# Mutating a nanobody against LSm8

The target is U6 snRNA-associated Sm-like protein LSm8: MSQLQSYVGKKILAVTNDGRILVGILCGLDQTTNIIMQNCQERIFSEDEGVEVVDLGLYLIRGDNIAIIGLLDEKEDAELDLENIQAAPLLALKH

The starting binder is a nanobody: QVQLVESGGGLVQAGGSLRLSCAASGRTSDIVAMGWFRQAQGKEREFVATIIRIGDLTYYTNSVKGRFTISRDDATNTVYLQMNSLKPEDTAIYYCAAIDFPPDVPITQPHEDAYWGQGTQVTVSS

Structure prediction before any mutation:
Amino acid sequence: MSQLQSYVGKKILAVTNDGRILVGILCGLDQTTNIIMQNCQERIFSEDEGVEVVDLGLYLIRGDNIAIIGLLDEKEDAELDLENIQAAPLLALKH
Amino acid sequence: QVQLVESGGGLVQAGGSLRLSCAASGRTSDIVAMGWFRQAQGKEREFVATIIRIGDLTYYTNSVKGRFTISRDDATNTVYLQMNSLKPEDTAIYYCAAIDFPPDVPITQPHEDAYWGQGTQVTVSS
């Protein structure tokens, strides 16, 4: 709880229990670790195409649906060429 | 289980102000966000503003930012939309919406699982 509170105002990456990858600015959280993100985008990996980015805007995530959460290094992230990443999926959480 | 009643709509000249109210009743203790959508004639319902219990966050669509202010009175479970510097483009039916759990969709999208009021007309004359 206290560690995640220090992420408020910062860009984070969240992985849901069903394997969705969500990137956005953490705006707040509650005692059950429900979180609210703004400028939220979903990154969808595939073998055939680059990463598809879907803008979700203002997005709430249930605390019981968060598998992984961490700070996103904006400089390293900005250097990624998402259109040309045909990466091994995180689908191991979904298979 | 939640009922929403809007009030405060009406006719106003461009540049004028209105204050909309949305009173929530019923099982209101579970509400996690309340907000406003609007629908102009011939258009789809669009997001205007929301106030979210998580993090005490307010959020606005770009076209109203700086002109509209959303606020909440916890004692009465009432949400207000103060609309200043109104433009003819703001003419619409304004709907109050509430959600009682985090949805699996963006809060800025209208969805079936939200509670909705009946709407209040705002007309801005040029």

The site lies mostly on target strands: a stretch from Cys27 to Gln38, and another from Asp55 running into loop residue Arg62. The binder meets it with its CDR2 and CDR3 loops. Numbering is sequential along each chain, rather than by an antibody scheme.

All structures and binding effects here are predicted; none are measured. Each mutant is made from the running best, initially the starting binder, and compared with it.

## Ile54Phe/Leu57Val/Phe101Trp/Pro102Leu

Problem: What is Ile54Phe/Leu57Val/Phe101Trp/Pro102Leu likely to do to binding?

Solution: Likely diminish it. In the starting binder, CDR2 residues Ile54 and Leu57 flank target Ile36, while CDR3 residues Phe101 and Pro102 lie by target Arg62. The mutant has no reliable placement. Reshaping both loops may spoil their fit, but no single mutation can be blamed.

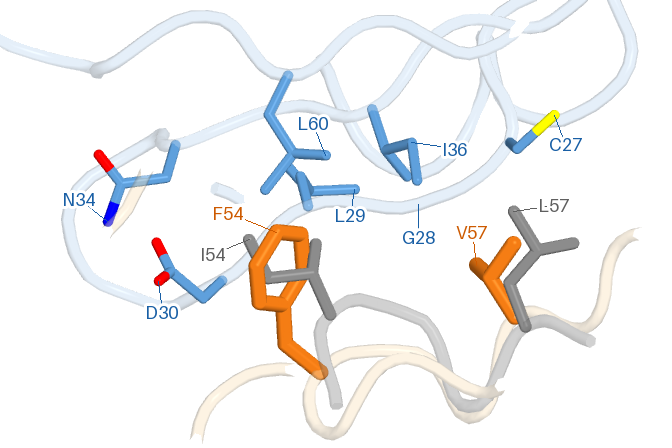
Ile54Phe and Leu57Val near target Cys27, Leu29, Ile36 and Leu60, with old side chains gray, new ones orange and target residues blue. Here and below, any dashes link polar atoms that lie close in one sampled model; some don't hold up in repeat predictions, and the text doesn't count them.

## Ile54Arg/Asp104Ala

Problem: Is Ile54Arg/Asp104Ala bad news for predicted binding?

Solution: Yes, very bad news. Binder Ile54 normally nestles against target Leu29, Ile36 and Leu60, and binder Asp104 makes a backbone hydrogen bond with target Tyr59. The mutant's position is uncertain. A charge among those greasy side chains is plausibly costly, though alanine's share is unknown.

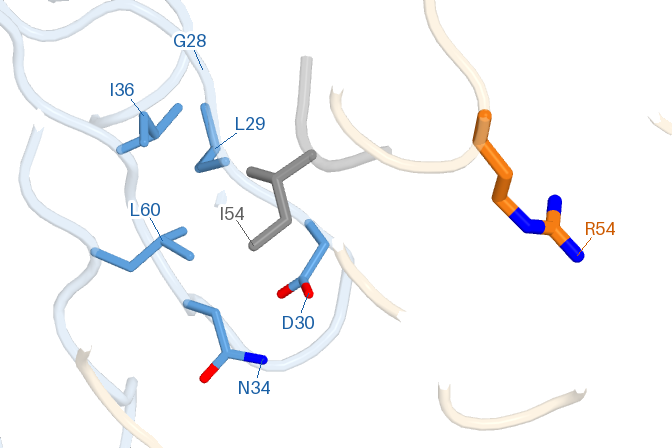
Ile54Arg near target Leu29, Ile36 and Leu60, with the mutant laid onto the earlier pose.

## Ile54Asp/Leu57Phe

Problem: Does Ile54Asp/Leu57Phe improve or worsen modelled binding?

Solution: It worsens it. Binder Asp54 keeps no lasting hold on the target, and binder Pro102 loses target Leu60. The new Phe57 retains target Cys27 and Ile36 and adds Leu58. Aspartate, short and costly to strip of water, is therefore the likelier culprit.

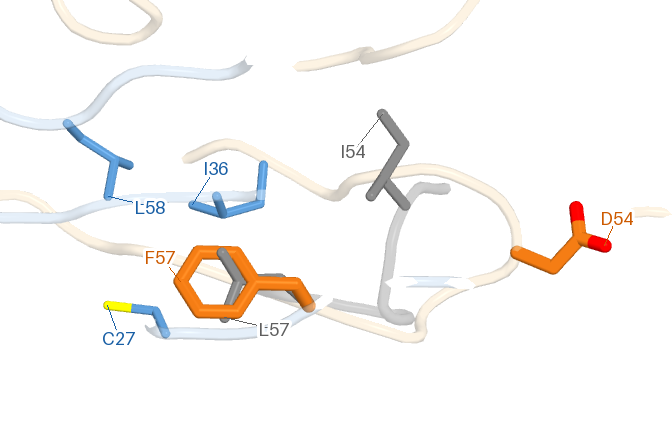
Ile54Asp and Leu57Phe with target Cys27, Ile36 and Leu58, the old binder laid onto the new pose.

## Gly55Ser/Ile107Thr

Problem: Classify Gly55Ser/Ile107Thr by its expected effect on affinity.

Solution: Expected to be affinity-reducing. Binder Gly55 only grazes target Gly28 and Leu29, whereas binder Ile107 pairs its backbone with target Leu58 and rests on Leu58 and Leu60. No dependable complex emerges. Threonine keeps isoleucine's branching but offers less hydrophobic surface, and serine may strain the CDR2 turn.

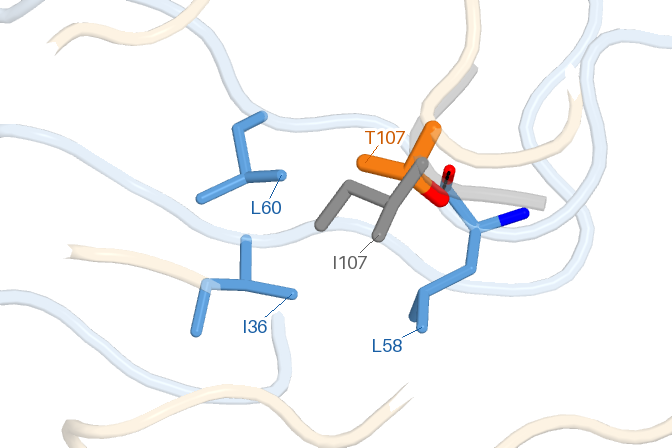
Ile107Thr beside target Ile36, Leu58 and Leu60.

## Ile54Met/Ile107Phe

Problem: Ile54Met/Ile107Phe is predicted to impair recognition of the target. True?

Solution: True, and severely. Both binder isoleucines lean on target Leu60 beforehand, and the mutant cannot be placed with confidence. Since both replacements are hydrophobic, shape seems to matter as well as greasiness at one or both positions.

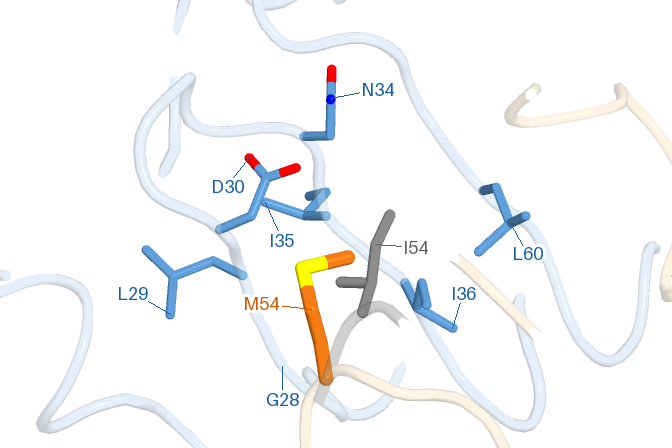
Ile54Met among target Leu29, Asn34, Ile36 and Leu60.

## Ile52Met/Gly55Tyr

Problem: What is Ile52Met/Gly55Tyr likely to do to binding?

Solution: Likely diminish it greatly. Binder Ile52 normally sits against target Ile36 and Leu58, with binder Gly55 skimming the neighbouring strand. The mutant's arrangement is unresolved. Both mutants that replace Gly55 lose ground, hinting that the turn needs glycine's flexibility, although each carries another mutation.

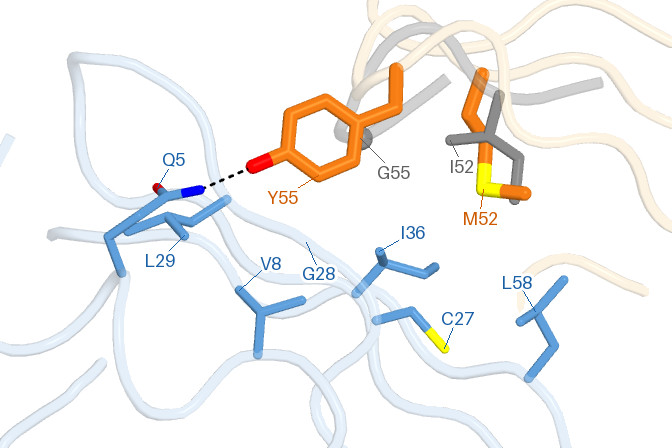
Gly55Tyr and Ile52Met near target Gly28, Leu29, Ile36 and Leu58.

## Ile54Met/Leu57Phe/Asp104Gly/Pro106Leu

Problem: Is Ile54Met/Leu57Phe/Asp104Gly/Pro106Leu bad news for predicted binding?

Solution: No, it is good news, and this mutant becomes the running best. In CDR2, Met54 gives up target Leu60 but reaches Asp30, Asn34 and Ile35, while the broad ring of Phe57 adds target Gln38 and Leu58. In CDR3, Gly104 lacks aspartate's hydrogen bond and only brushes the target, and Leu106 adds target Gly57 to proline's partners, Leu56 and Tyr59.

Elsewhere, target Leu60 loses binder Pro102 but gains binder Val32 and Phe101, the latter also reaching target Asn34. Removing a proline and adding a glycine may let CDR3 settle differently, though credit belongs to the set. Methionine's tolerance here casts suspicion on Phe107 in the earlier Ile54Met/Ile107Phe mutant.

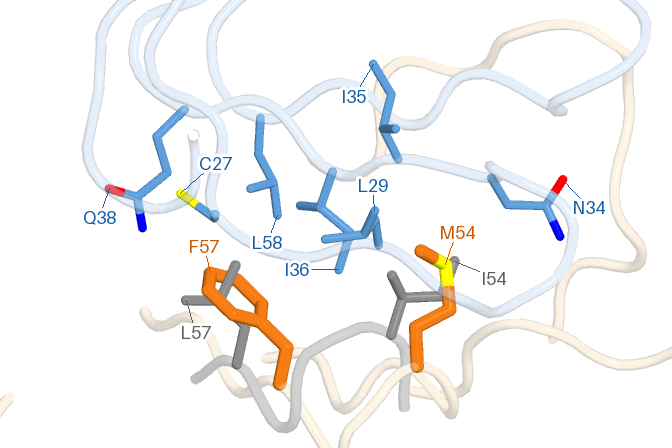
Ile54Met and Leu57Phe against target Cys27, Leu29, Ile36, Gln38 and Leu58.

## Phe57Met/Phe101Tyr

Problem: Does Phe57Met/Phe101Tyr improve or worsen modelled binding?

Solution: It worsens it sharply. In the running best, binder Phe57 spans target Cys27, Ile36, Gln38 and Leu58, and binder Phe101 lies against target Asn34, Leu60 and Arg62. The mutant finds no convincing pose. Methionine lacks the flat ring, and tyrosine's hydroxyl may be buried without a partner; either could be responsible.

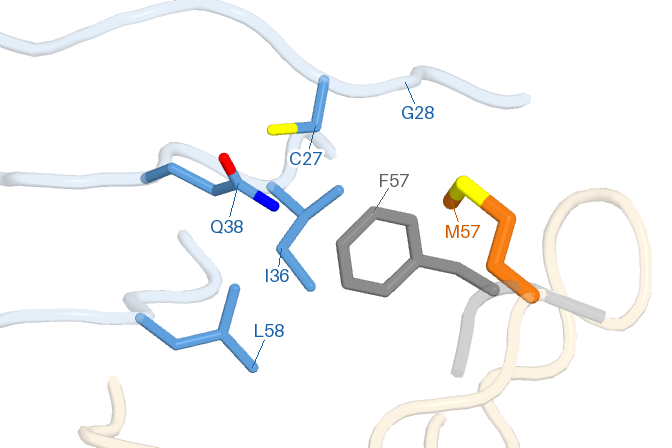
Phe57Met near target Cys27, Ile36, Gln38 and Leu58.

## Ile52Phe/Leu106Ile

Problem: Classify Ile52Phe/Leu106Ile by its expected effect on affinity.

Solution: Expected to be about neutral, so the running best stands. Binder Phe52 extends beyond target Ile36 to Leu29, Asp30, Asn34 and Leu60, but binder Met54 loses target Asn34, Ile35 and Ile36. In CDR3, Ile106 lets go of target Gly57, and Ile107 picks up target Ile36. Binder positions 52 and 54 appear to compete for one surface, so the ring mostly takes over existing contacts.

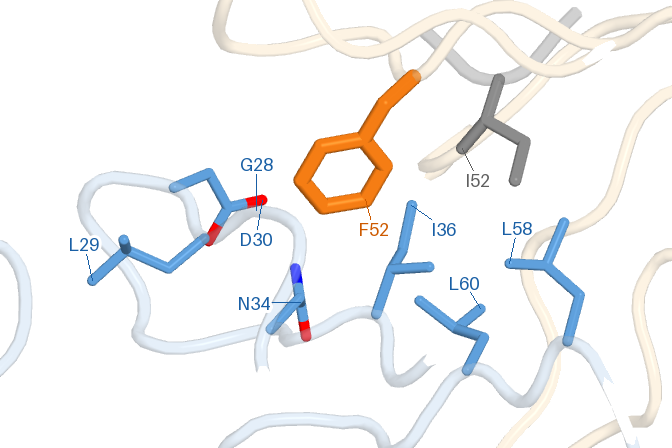
Ile52Phe against target Leu29, Asn34, Ile36 and Leu60.

## Tyr59Trp/Leu106Phe

Problem: Tyr59Trp/Leu106Phe is predicted to impair recognition of the target. True?

Solution: True, by a wide margin. Beforehand, the binder's Tyr59 rests on target Leu58, and its Leu106 on target Leu56, Gly57 and Tyr59. The mutant has no trustworthy placement. Both side chains grow, possibly crowding the strand against which CDR3 lies.

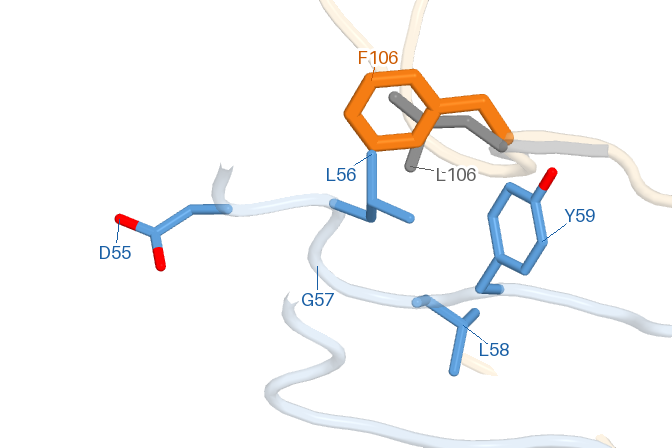
Leu106Phe beside target Leu56, Gly57 and Tyr59.

## Phe57Ile/Tyr59Asp/Pro103Trp/Val105Ile

Problem: What is Phe57Ile/Tyr59Asp/Pro103Trp/Val105Ile likely to do to binding?

Solution: Likely diminish it greatly. The CDR2 mutations remove both aromatic rings from target Leu58 and put a charge nearby. In CDR3, Pro103 and Val105 normally pair their backbones with target Arg62 and Leu60, respectively, and larger side chains might disturb that pairing. With no settled pose, these explanations cannot be separated.

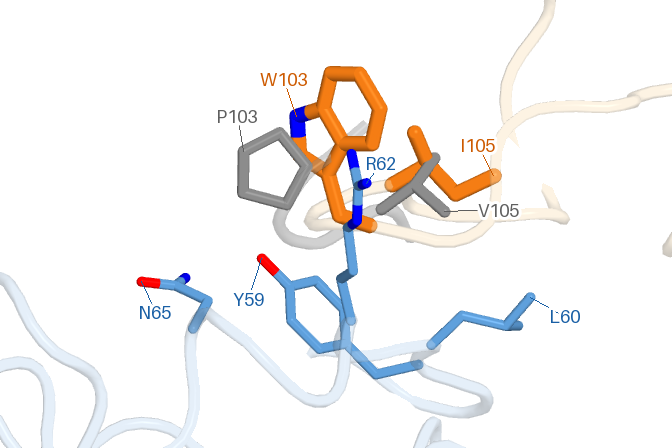
Pro103Trp and Val105Ile near target Leu60, Arg62 and Asn65.

## Pro102Leu/Pro103Glu

Problem: Is Pro102Leu/Pro103Glu bad news for predicted binding?

Solution: Yes, very bad news. In the running best, binder Pro102 hardly meets target Arg62, while binder Pro103 bonds to its backbone and nestles against it and target Asn65. Glutamate might be expected to attract arginine, yet no reliable complex forms. The prolines' rigidity may matter more, holding CDR3 in shape for pairing.

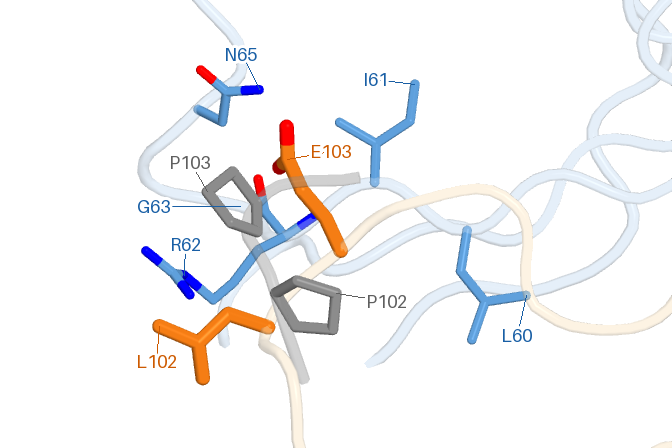
Pro102Leu and Pro103Glu near target Arg62 and Asn65, with the mutant laid onto the earlier pose.

## Met54Ile/Leu106Ile

Problem: Does Met54Ile/Leu106Ile improve or worsen modelled binding?

Solution: It improves it, and both mutations enter the running best. The restored binder Ile54 trades target Ile35 for Leu60, keeping Leu29, Asp30, Asn34 and Ile36. Binder Ile106 holds target Leu56 and Tyr59 but drops Gly57, and binder Val105 no longer leans on target Leu60. Contacts alone do not explain the gain. Isoleucine, stiffer than methionine and well suited to strands, may simply cost less to fix in place.

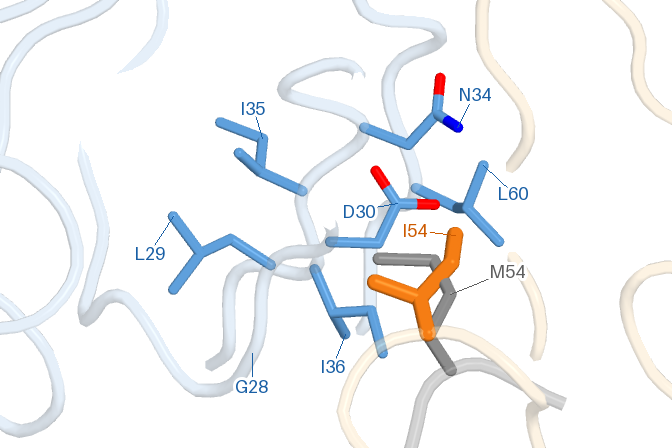
Met54Ile among target Leu29, Asn34, Ile36 and Leu60.

## Ile54Pro/Gly55Phe/Phe57Trp/Gly104Val

Problem: Classify Ile54Pro/Gly55Phe/Phe57Trp/Gly104Val by its expected effect on affinity.

Solution: Expected to be strongly affinity-reducing. Binder Ile54 and Phe57, which both cover target Ile36, change shape, and two glycines that pass lightly over the target gain bulky side chains. The mutant's position is undetermined. Proline and the loss of the glycines restrict the backbone, which could distort both loops.

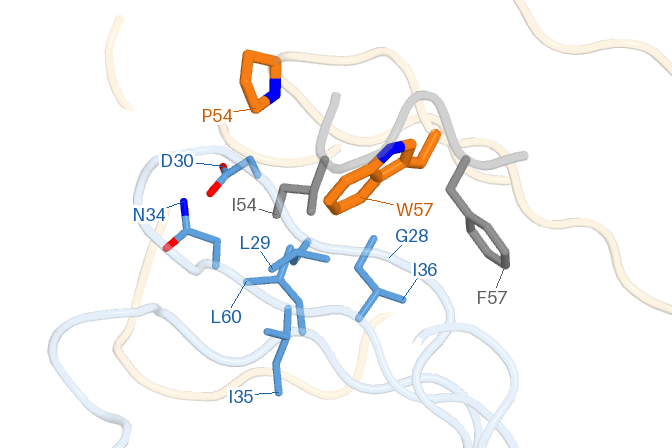
Phe57Trp and Ile54Pro near target Leu29, Asn34, Ile36 and Leu60.

## Pro102Gly/Thr108Asp

Problem: Pro102Gly/Thr108Asp is predicted to impair recognition of the target. True?

Solution: True, predicted recognition suffers. Where binder Thr108 simply rests on target Leu58, Asp108 also hydrogen-bonds to its backbone and reaches target Gly57. Binder Val105 regains its packing against target Leu60. However, binder Gly102 only grazes target Arg62, as proline does, and neighbouring Pro103 stops packing against that arginine. A floppier loop may outweigh the new bond.

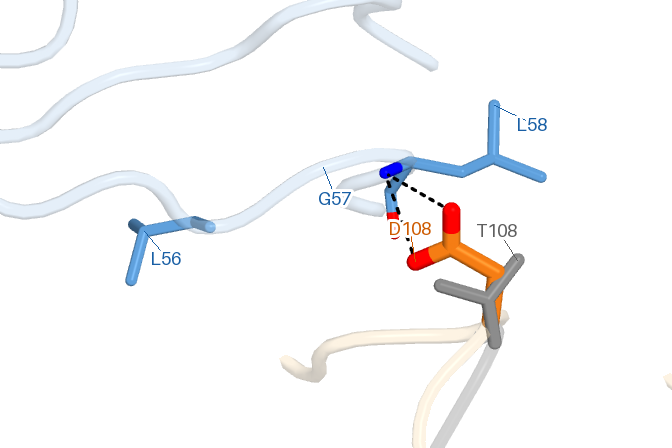
Thr108Asp beside target Leu56, Gly57 and Leu58.

## Thr108Asp/Gln109Lys

Problem: What is Thr108Asp/Gln109Lys likely to do to binding?

Solution: Likely enhance it, making this mutant the running best. Binder Asp108 again reaches target Gly57 and bonds to the Leu58 backbone, where a carboxylate suits an exposed amide. Binder Val105 again rests on target Leu60. Binder Lys109 comes just within reach of target Asp55, whereas glutamine makes no lasting contact, so their opposite charges may help a little. Asp108 behaves alike in both mutants, suggesting that Pro102Gly causes the previous loss, though lysine's contribution is not isolated.

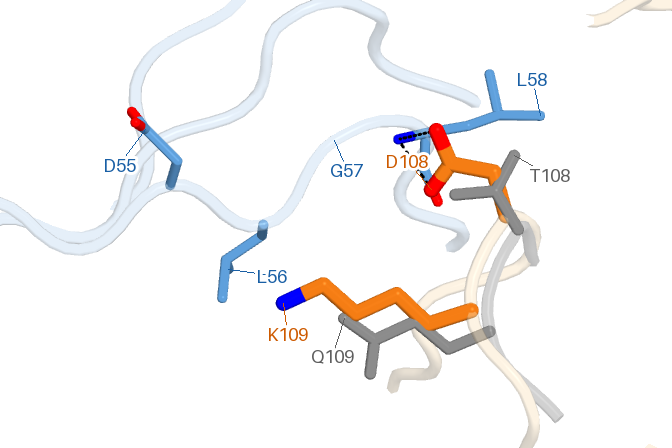
Thr108Asp and Gln109Lys beside target Asp55, Gly57 and Leu58.

## The overall best

The best design carries Leu57Phe/Asp104Gly/Pro106Ile/Thr108Asp/Gln109Lys: QVQLVESGGGLVQAGGSLRLSCAASGRTSDIVAMGWFRQAQGKEREFVATIIRIGDFTYYTNSVKGRFTISRDDATNTVYLQMNSLKPEDTAIYYCAAIDFPPGVIIDKPHEDAYWGQGTQVTVSS

It is predicted to bind far better than the starting binder, with moderate confidence in the modelled interface.

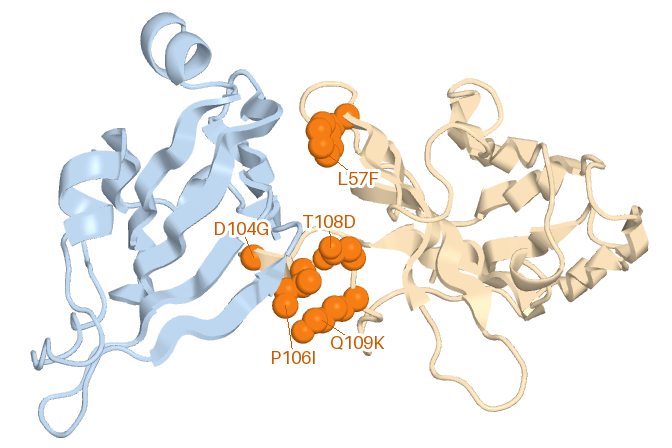
The final complex, with the target pale blue, the binder pale orange and side chains that differ from the start as orange spheres.

## What LSm8 wants from a binder

The predictions favor hydrophobic cover for target Leu29, Ile36, Leu58 and Leu60. CDR2 supplies it with isoleucines at 52 and 54, phenylalanine at 57 and tyrosine at 59, joined by Phe101 from CDR3.

They also favor a CDR3 that runs alongside the target strand, with binder Pro103, Val105 and Ile107 pairing backbones with target Arg62, Leu60 and Leu58. The favored supporting residues are proline at 102, glycine at 104, a branched aliphatic side chain at 106 and aspartate at 108, perhaps helped by lysine at 109.

They disfavor charge at binder position 54, replacing Gly55 or the prolines at 102 and 103, and aromatic bulk at 106 or 107. Because every mutant combines mutations, these preferences remain inferences.